The target is the copper chaperone NosL from Niabella, or possibly one domain of it.

Target sequence: MRSLFSLVLVVLLLTQCKKAGDAGPSNAFAGDSYCANCSSVRFHITLSDKNTGDSYIVAQRISGSDIEIRNALNQLIGSSNISVTFPDDLKGVIVFPMPDRSRFFLKIKTNILMDVSYTSKLNNSGQYEISNLKVKDHTASLQKIADGYLIKIDL

Starting minibinder: PSREEMYLMIAREVAREEGVEWSEKHFRALAASVNRELEGDETEKQTRALIRNKIRAAAAAAQ

Computed backbone of the complex, before any changes:
Amino acid sequence: MRSLFSLVLVVLLLTQCKKAGDAGPSNAFAGDSYCANCSSVRFHITLSDKNTGDSYIVAQRISGSDIEIRNALNQLIGSSNISVTFPDDLKGVIVFPMPDRSRFFLKIKTNILMDVSYTSKLNNSGQYEISNLKVKDHTASLQKIADGYLIKIDL
Amino acid sequence: PSREEMYLMIAREVAREEGVEWSEKHFRALAASVNRELEGDETEKQTRALIRNKIRAAAAAAQ
């Protein structure tokens, strides 16, 4: 194993000595975020008053423009990736791709800031599985659904 | 050997298995992307599956 890796290392050093002028039309991975595969997991978030069960999103008429989501490096995800939907069985759902392997911040207007953390592990199919969800200072639940996860946060 | 170099080796192997012909620059970019994303405690099977998914997705987008 070490001799094989030594040969690979020598080849890599030789290729790394070549000039950066190998720019092709397909630089598909050069600008990838530090978790490009995270976007294969979608989060669906509801926020409810813990006493009444009322949806914050419905009550405050929250739209996608009211929402900012930042990864653990404090980088903002693009607003075109954030949607607000109103399915019959859920009252107001924020939907967006997972921005980080372990943590993200959800801000709504000036008064809501959710600090969300979790464990993500690759399975043998190369897909992330999420567990151990915590939302700082809030009760929350995590449920696997068909296209990702439903996170219910009690305000 | 660094984790990124191991990812580069795996990427070349998987691309060959998938019938994908990429430049060395593309393989280096993929390996760097994987290195930025993974924490290093993944098994080889998990890592190879992720790399295969990335290669397949990129090949499909090129069609």

All structures and binding effects described here are computed predictions, not laboratory measurements.

## Variant 1

Predicted affinity after E24→R + L30→V + Q46→F stands far below that of the starting design, our first incumbent. The model cannot place this variant reliably. In the incumbent, binder L30 rests on target F29, Q46 hydrogen-bonds to the backbone of target L122, and E24 has no steady partner. Phenylalanine's side chain cannot make that bond, a plausible but unisolated cause.

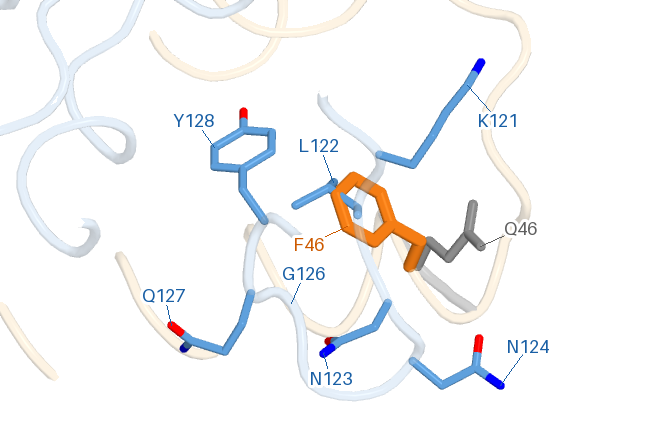
Q46→F overlaid on the earlier pose near target L122 and N123, with the old side chain gray, the new one orange and target residues blue. These views use one predicted model apiece and draw its polar contacts as dashes; the description keeps to bonds found in a majority of the models.

## Variant 2

Carrying R12→L + H26→R + L50→F, the binder forms a much weaker predicted interaction than the incumbent, with no dependable pose. Binder R12 has no lasting contact to lose, but H26 lies against target S26, and L50 against target N37 and L122. A rigid ring may fit poorly in the leucine's place.

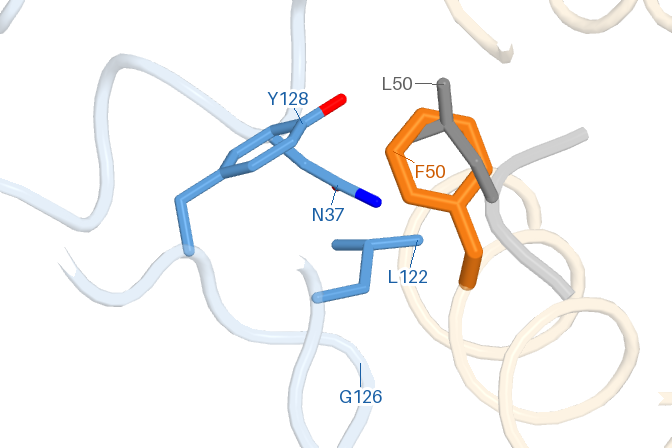
L50→F beside target N37 and L122.

## Variant 3

The modelled interaction of the E21→T + L30→M + E39→D variant gains strength, making it the incumbent. In a binder loop, E39 merely packs against target R101, whereas the shorter D39 forms a salt bridge with it. Binder E42 loses its own bridge to R101, W22, M30 and R36 lose hold of target F29, and position 21 stays out of contact. A better-placed carboxylate may explain the gain, but all three substitutions arrive together.

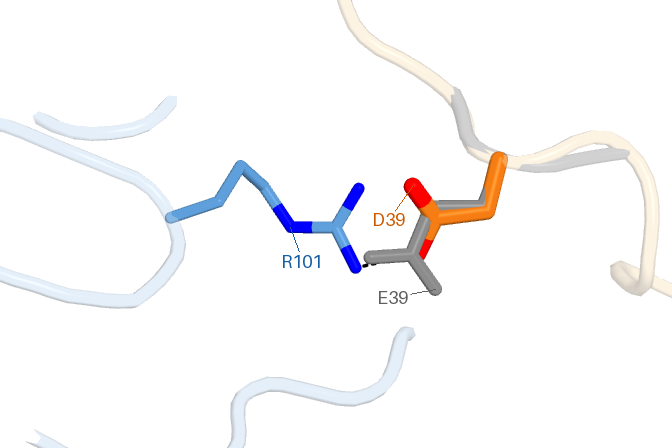
E39→D beside target R101, with the old binder overlaid on the new pose.

## Variant 4

The predictions suggest that E37→H + E42→R leaves affinity much lower, and the binder's placement becomes uncertain. Binder E37, in helix 2, hydrogen-bonds to target Y128 and the backbone of target A36, while E42 only grazes target R101 and L122. Histidine probably cannot reproduce the glutamate's bonds, and arginine near R101 may add repulsion.

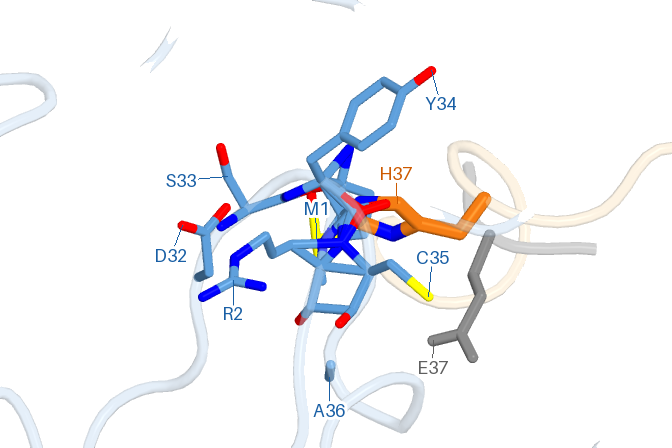
E37→H overlaid on the earlier pose near target Y34, C35 and A36.

## Variant 5

Grafting R36→L + E37→V + N53→T onto the incumbent greatly loosens its predicted grip, and no trustworthy pose emerges. Binder R36 only brushes target S33, but valine removes the hydrogen-bonding side chain of E37. Binder N53, in helix 3, bonds to the backbone of target S125 and G126, which threonine may be too short to reach.

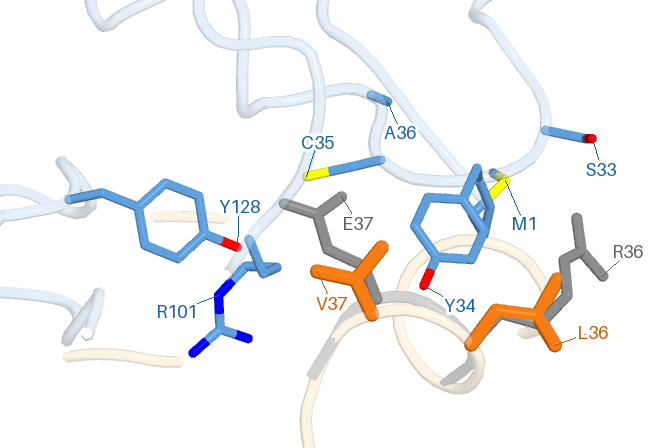
E37→V and R36→L overlaid on the earlier pose near target C35, A36 and Y128.

## Variant 6

The L38→Y + L50→T form is predicted to perform far worse than the incumbent, without a settled pose. Binder L38 lightly touches target R101, L122 and Y128, where tyrosine may be too bulky. Threonine at binder position 50 offers target N37 and L122 less nonpolar surface than leucine does.

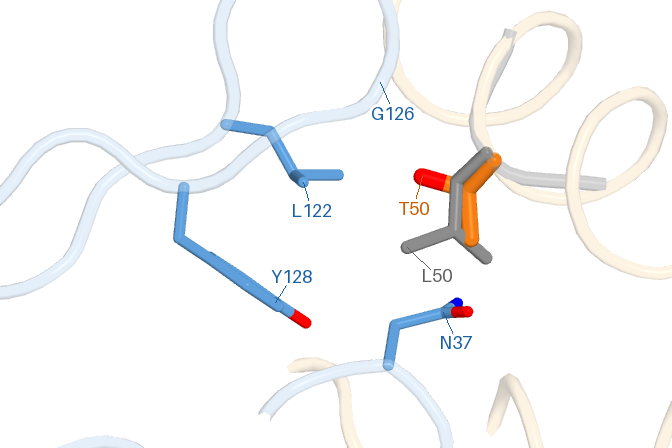
L50→T overlaid on the earlier pose near target N37 and L122.

## Variant 7

Computed affinity after D41→Q + K45→N + N53→S falls far below the incumbent's, and the model finds no convincing complex. Neutral glutamine cannot keep binder D41's salt bridge to target K121. The other substitutions shorten binder side chains that reach target N124 (from K45) and the S125–G126 backbone (from N53). Any of these could matter.

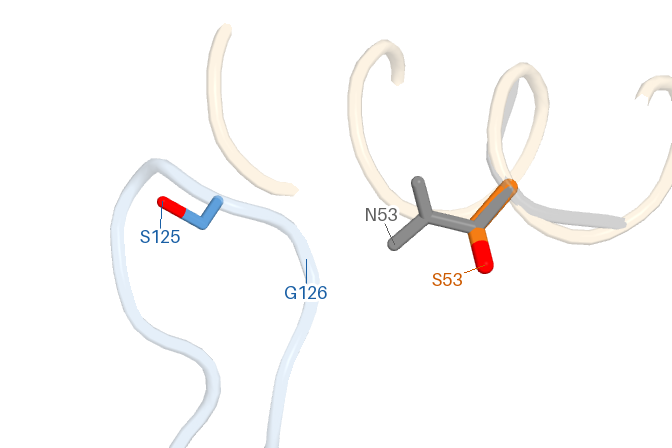
N53→S overlaid on the earlier pose near target S125 and G126.

## Variant 8

With P1→M + S33→F, the binder forms a stronger predicted interaction and becomes the incumbent. Neither old residue has a steady target contact, nor does M1, but F33 in helix 2 packs against target F29 and A36. The pose moves: binder W22 meets target P25, E42 meets target L122 and Q46 meets target N123, while N53 loses its bond to target G126. Covering a nonpolar patch with an aromatic ring is the likely benefit, although S33→F is not tested alone.

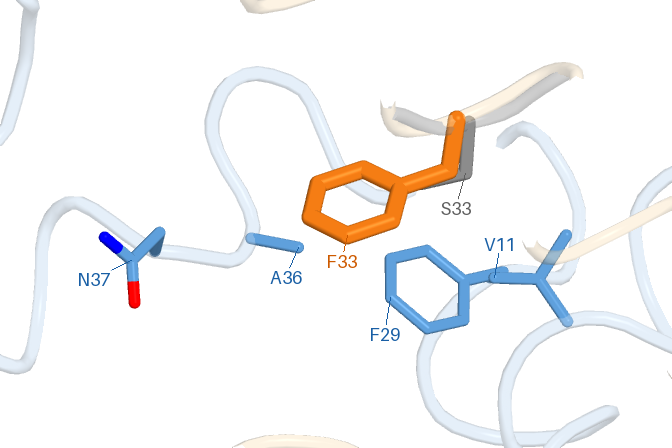
S33→F near target F29 and A36, with the old binder overlaid on the new pose.

## Variant 9

The interaction of the F33→M + N53→H variant loses much of its predicted strength, and its pose is unreliable. Methionine replaces the flat ring lying on target F29 and A36 with a flexible chain. Histidine may misalign binder N53's remaining bond, to the backbone of target S125.

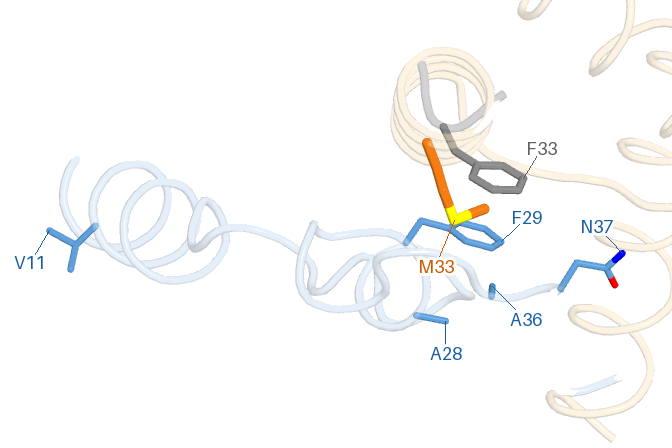
F33→M near target F29 and A36.

## Variant 10

In the model, R36→Y leaves affinity lower. Binder R36 scarcely reaches target S33, whereas tyrosine packs along target D22 to P25 and hydrogen-bonds to the backbone of D22 and G24. However, the pose shifts, and binder W22 and A58 lose target P25. New contacts apparently need not repay the rearrangement that comes with them.

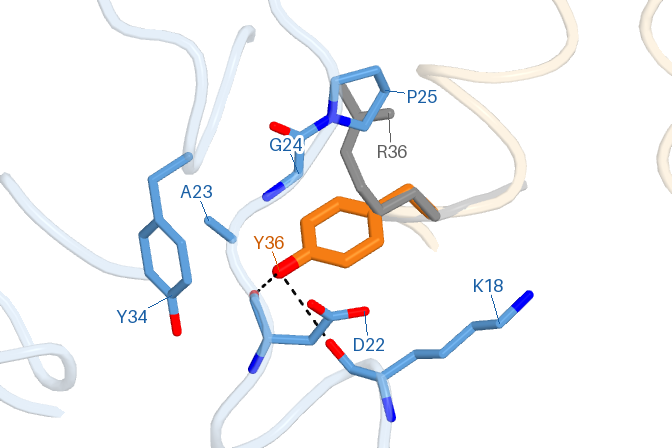
R36→Y near target D22, A23, G24 and P25, with the old binder overlaid on the new pose.

## Variant 11

Adding K25→E + H26→K + A62→Q to the incumbent sharply loosens its modelled grip. Binder position 26 trades packing on target P25 for a glancing touch on target F29, position 62 loses slight contact with target A23, and position 25 has no steady partner either way. In the shifted pose, binder N53 regains target G126, but W22, F33 and L38 lose target P25, A36 and L122, respectively. This scattered loss of packing may explain the drop.

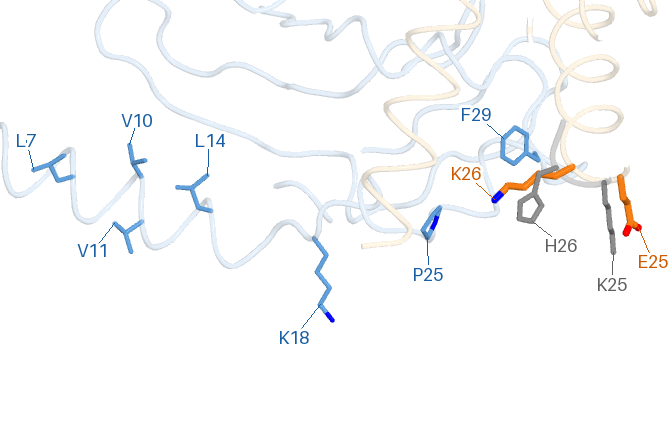
H26→K and K25→E, with target K18, P25 and F29 among the residues drawn.

## Variant 12

The N53→F form performs far worse than the incumbent in prediction, and cannot be docked with confidence. This lone substitution isolates binder position 53. Phenylalanine cannot hydrogen-bond to the backbone of target S125, and its bulk may also crowd the site.

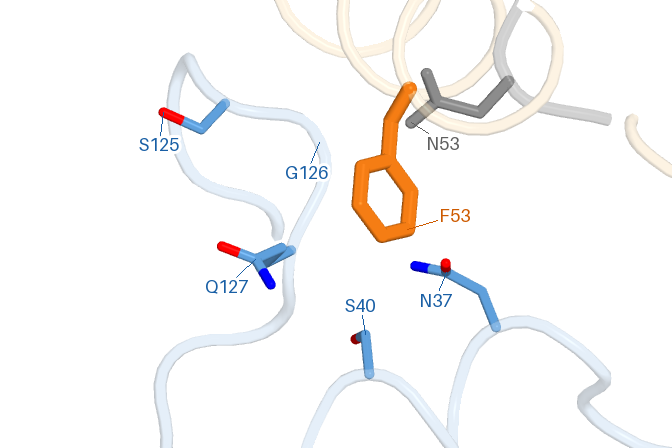
N53→F near target S125 and G126.

## Variant 13

Expected affinity after A29→R stands below the incumbent's. Binder A29 has no steady target contact, and arginine only skims target F29. Meanwhile, binder F33 loses its packing on target A36, and K54 its hydrogen bond to that residue's backbone. The long, charged side chain may disturb seating nearby.

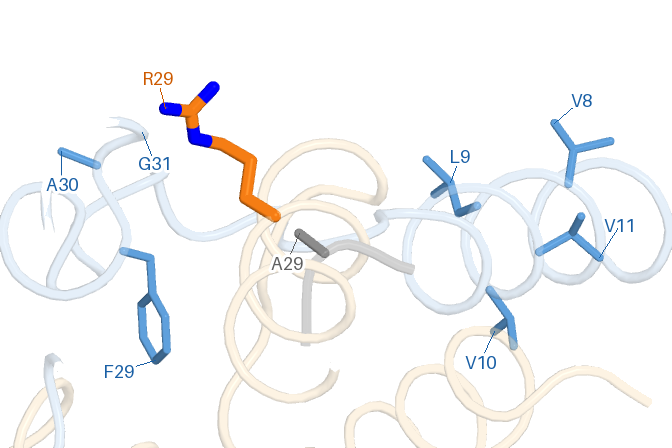
A29→R near target F29, A30 and G31.

## Variant 14

Bearing E24→V + K25→E + A29→G, the binder makes a weaker computed interaction than the incumbent. None of these positions holds the target before or after, so direct contacts do not explain the result, though the pose changes. Valine and glycine, both poorer helix formers, might destabilize binder helix 2.

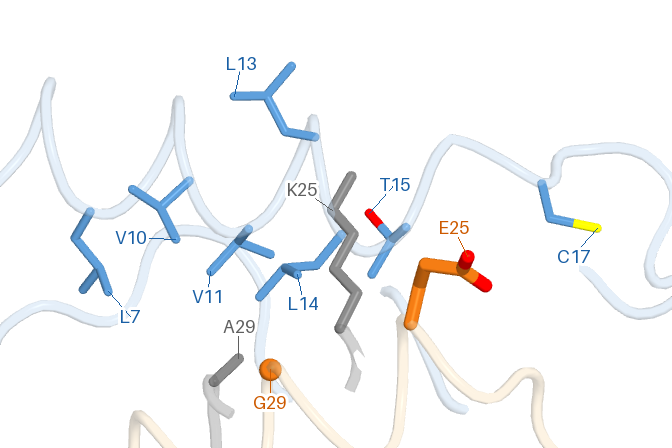
A29→G and K25→E, with target V10, V11 and L14 among the residues drawn.

## Variant 15

The interaction made by the H26→Q variant gains predicted strength, and it becomes the incumbent. Binder H26 packs against target P25, while glutamine has no steady partner. The pose shifts, and binder W22 and A58 also leave P25. The gain belongs to this one substitution, but these lost contacts do not explain it.

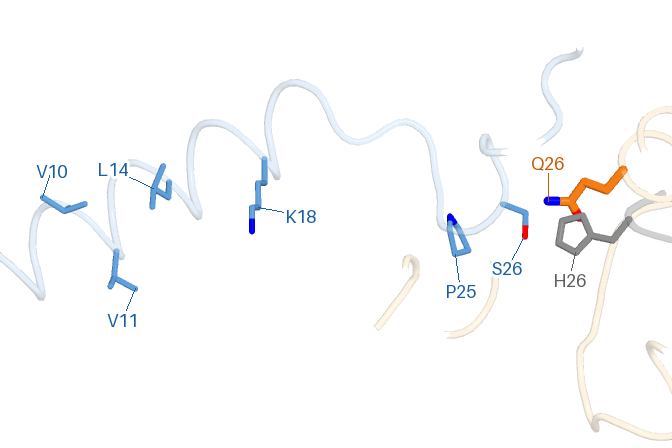
H26→Q, with target P25 and S26 among the residues drawn.

## Variant 16

It would seem from the model that D39→Q + K45→H + L50→S leaves affinity far lower, with no well-defined pose. Glutamine removes the charge with which binder D39 bridges target R101 and K121. Histidine alters binder K45's packing on target N124, and serine gives up most of L50's surface against target N37 and L122. Their separate costs are unknown.

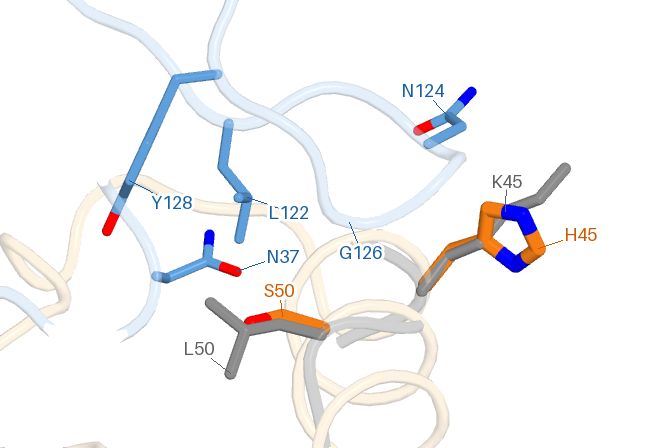
L50→S and K45→H overlaid on the earlier pose near target N37, L122 and N124.

## What the predictions favor

The best design is variant 15, carrying P1→M + E21→T + H26→Q + L30→M + S33→F + E39→D. Its modelled interface is confident, and its predicted binding is far better than the starting design's.

Final sequence: MSREEMYLMIAREVAREEGVTWSEKQFRAMAAFVNRELDGDETEKQTRALIRNKIRAAAAAAQ

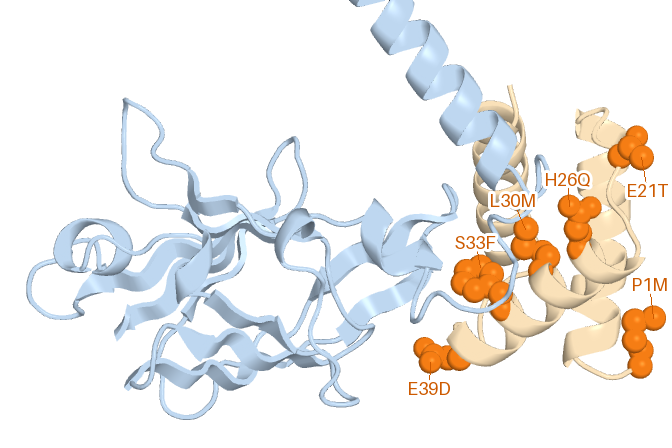
The whole final complex, with the target pale blue, the binder pale orange and side chains that differ from the start as orange spheres.

The predictions favor nonpolar cover for target F29, supplied in the final model by binder W22, A29, M30 and the aromatic F33, which also reaches target A36. They favor acidic side chains facing target R101 and K121, namely binder D39 and D41, and glutamate at binder position 37 to bond with target Y128 and the A36–N37 backbone.

Around target L122, the favored binder keeps leucines at 38 and 50, with K45 lying against target N124. Binder Q46, N53 and K54 hydrogen-bond to the target backbone at L122, S125 and A36, respectively, so these positions appear to need polar groups of the right reach. At binder position 26, glutamine is preferred to histidine.

Single substitutions argue against phenylalanine at binder position 53, tyrosine at 36 and arginine at 29. Combined substitutions suggest, less directly, that a design should avoid replacing binder E37, resizing L50 or neutralizing D39 and D41.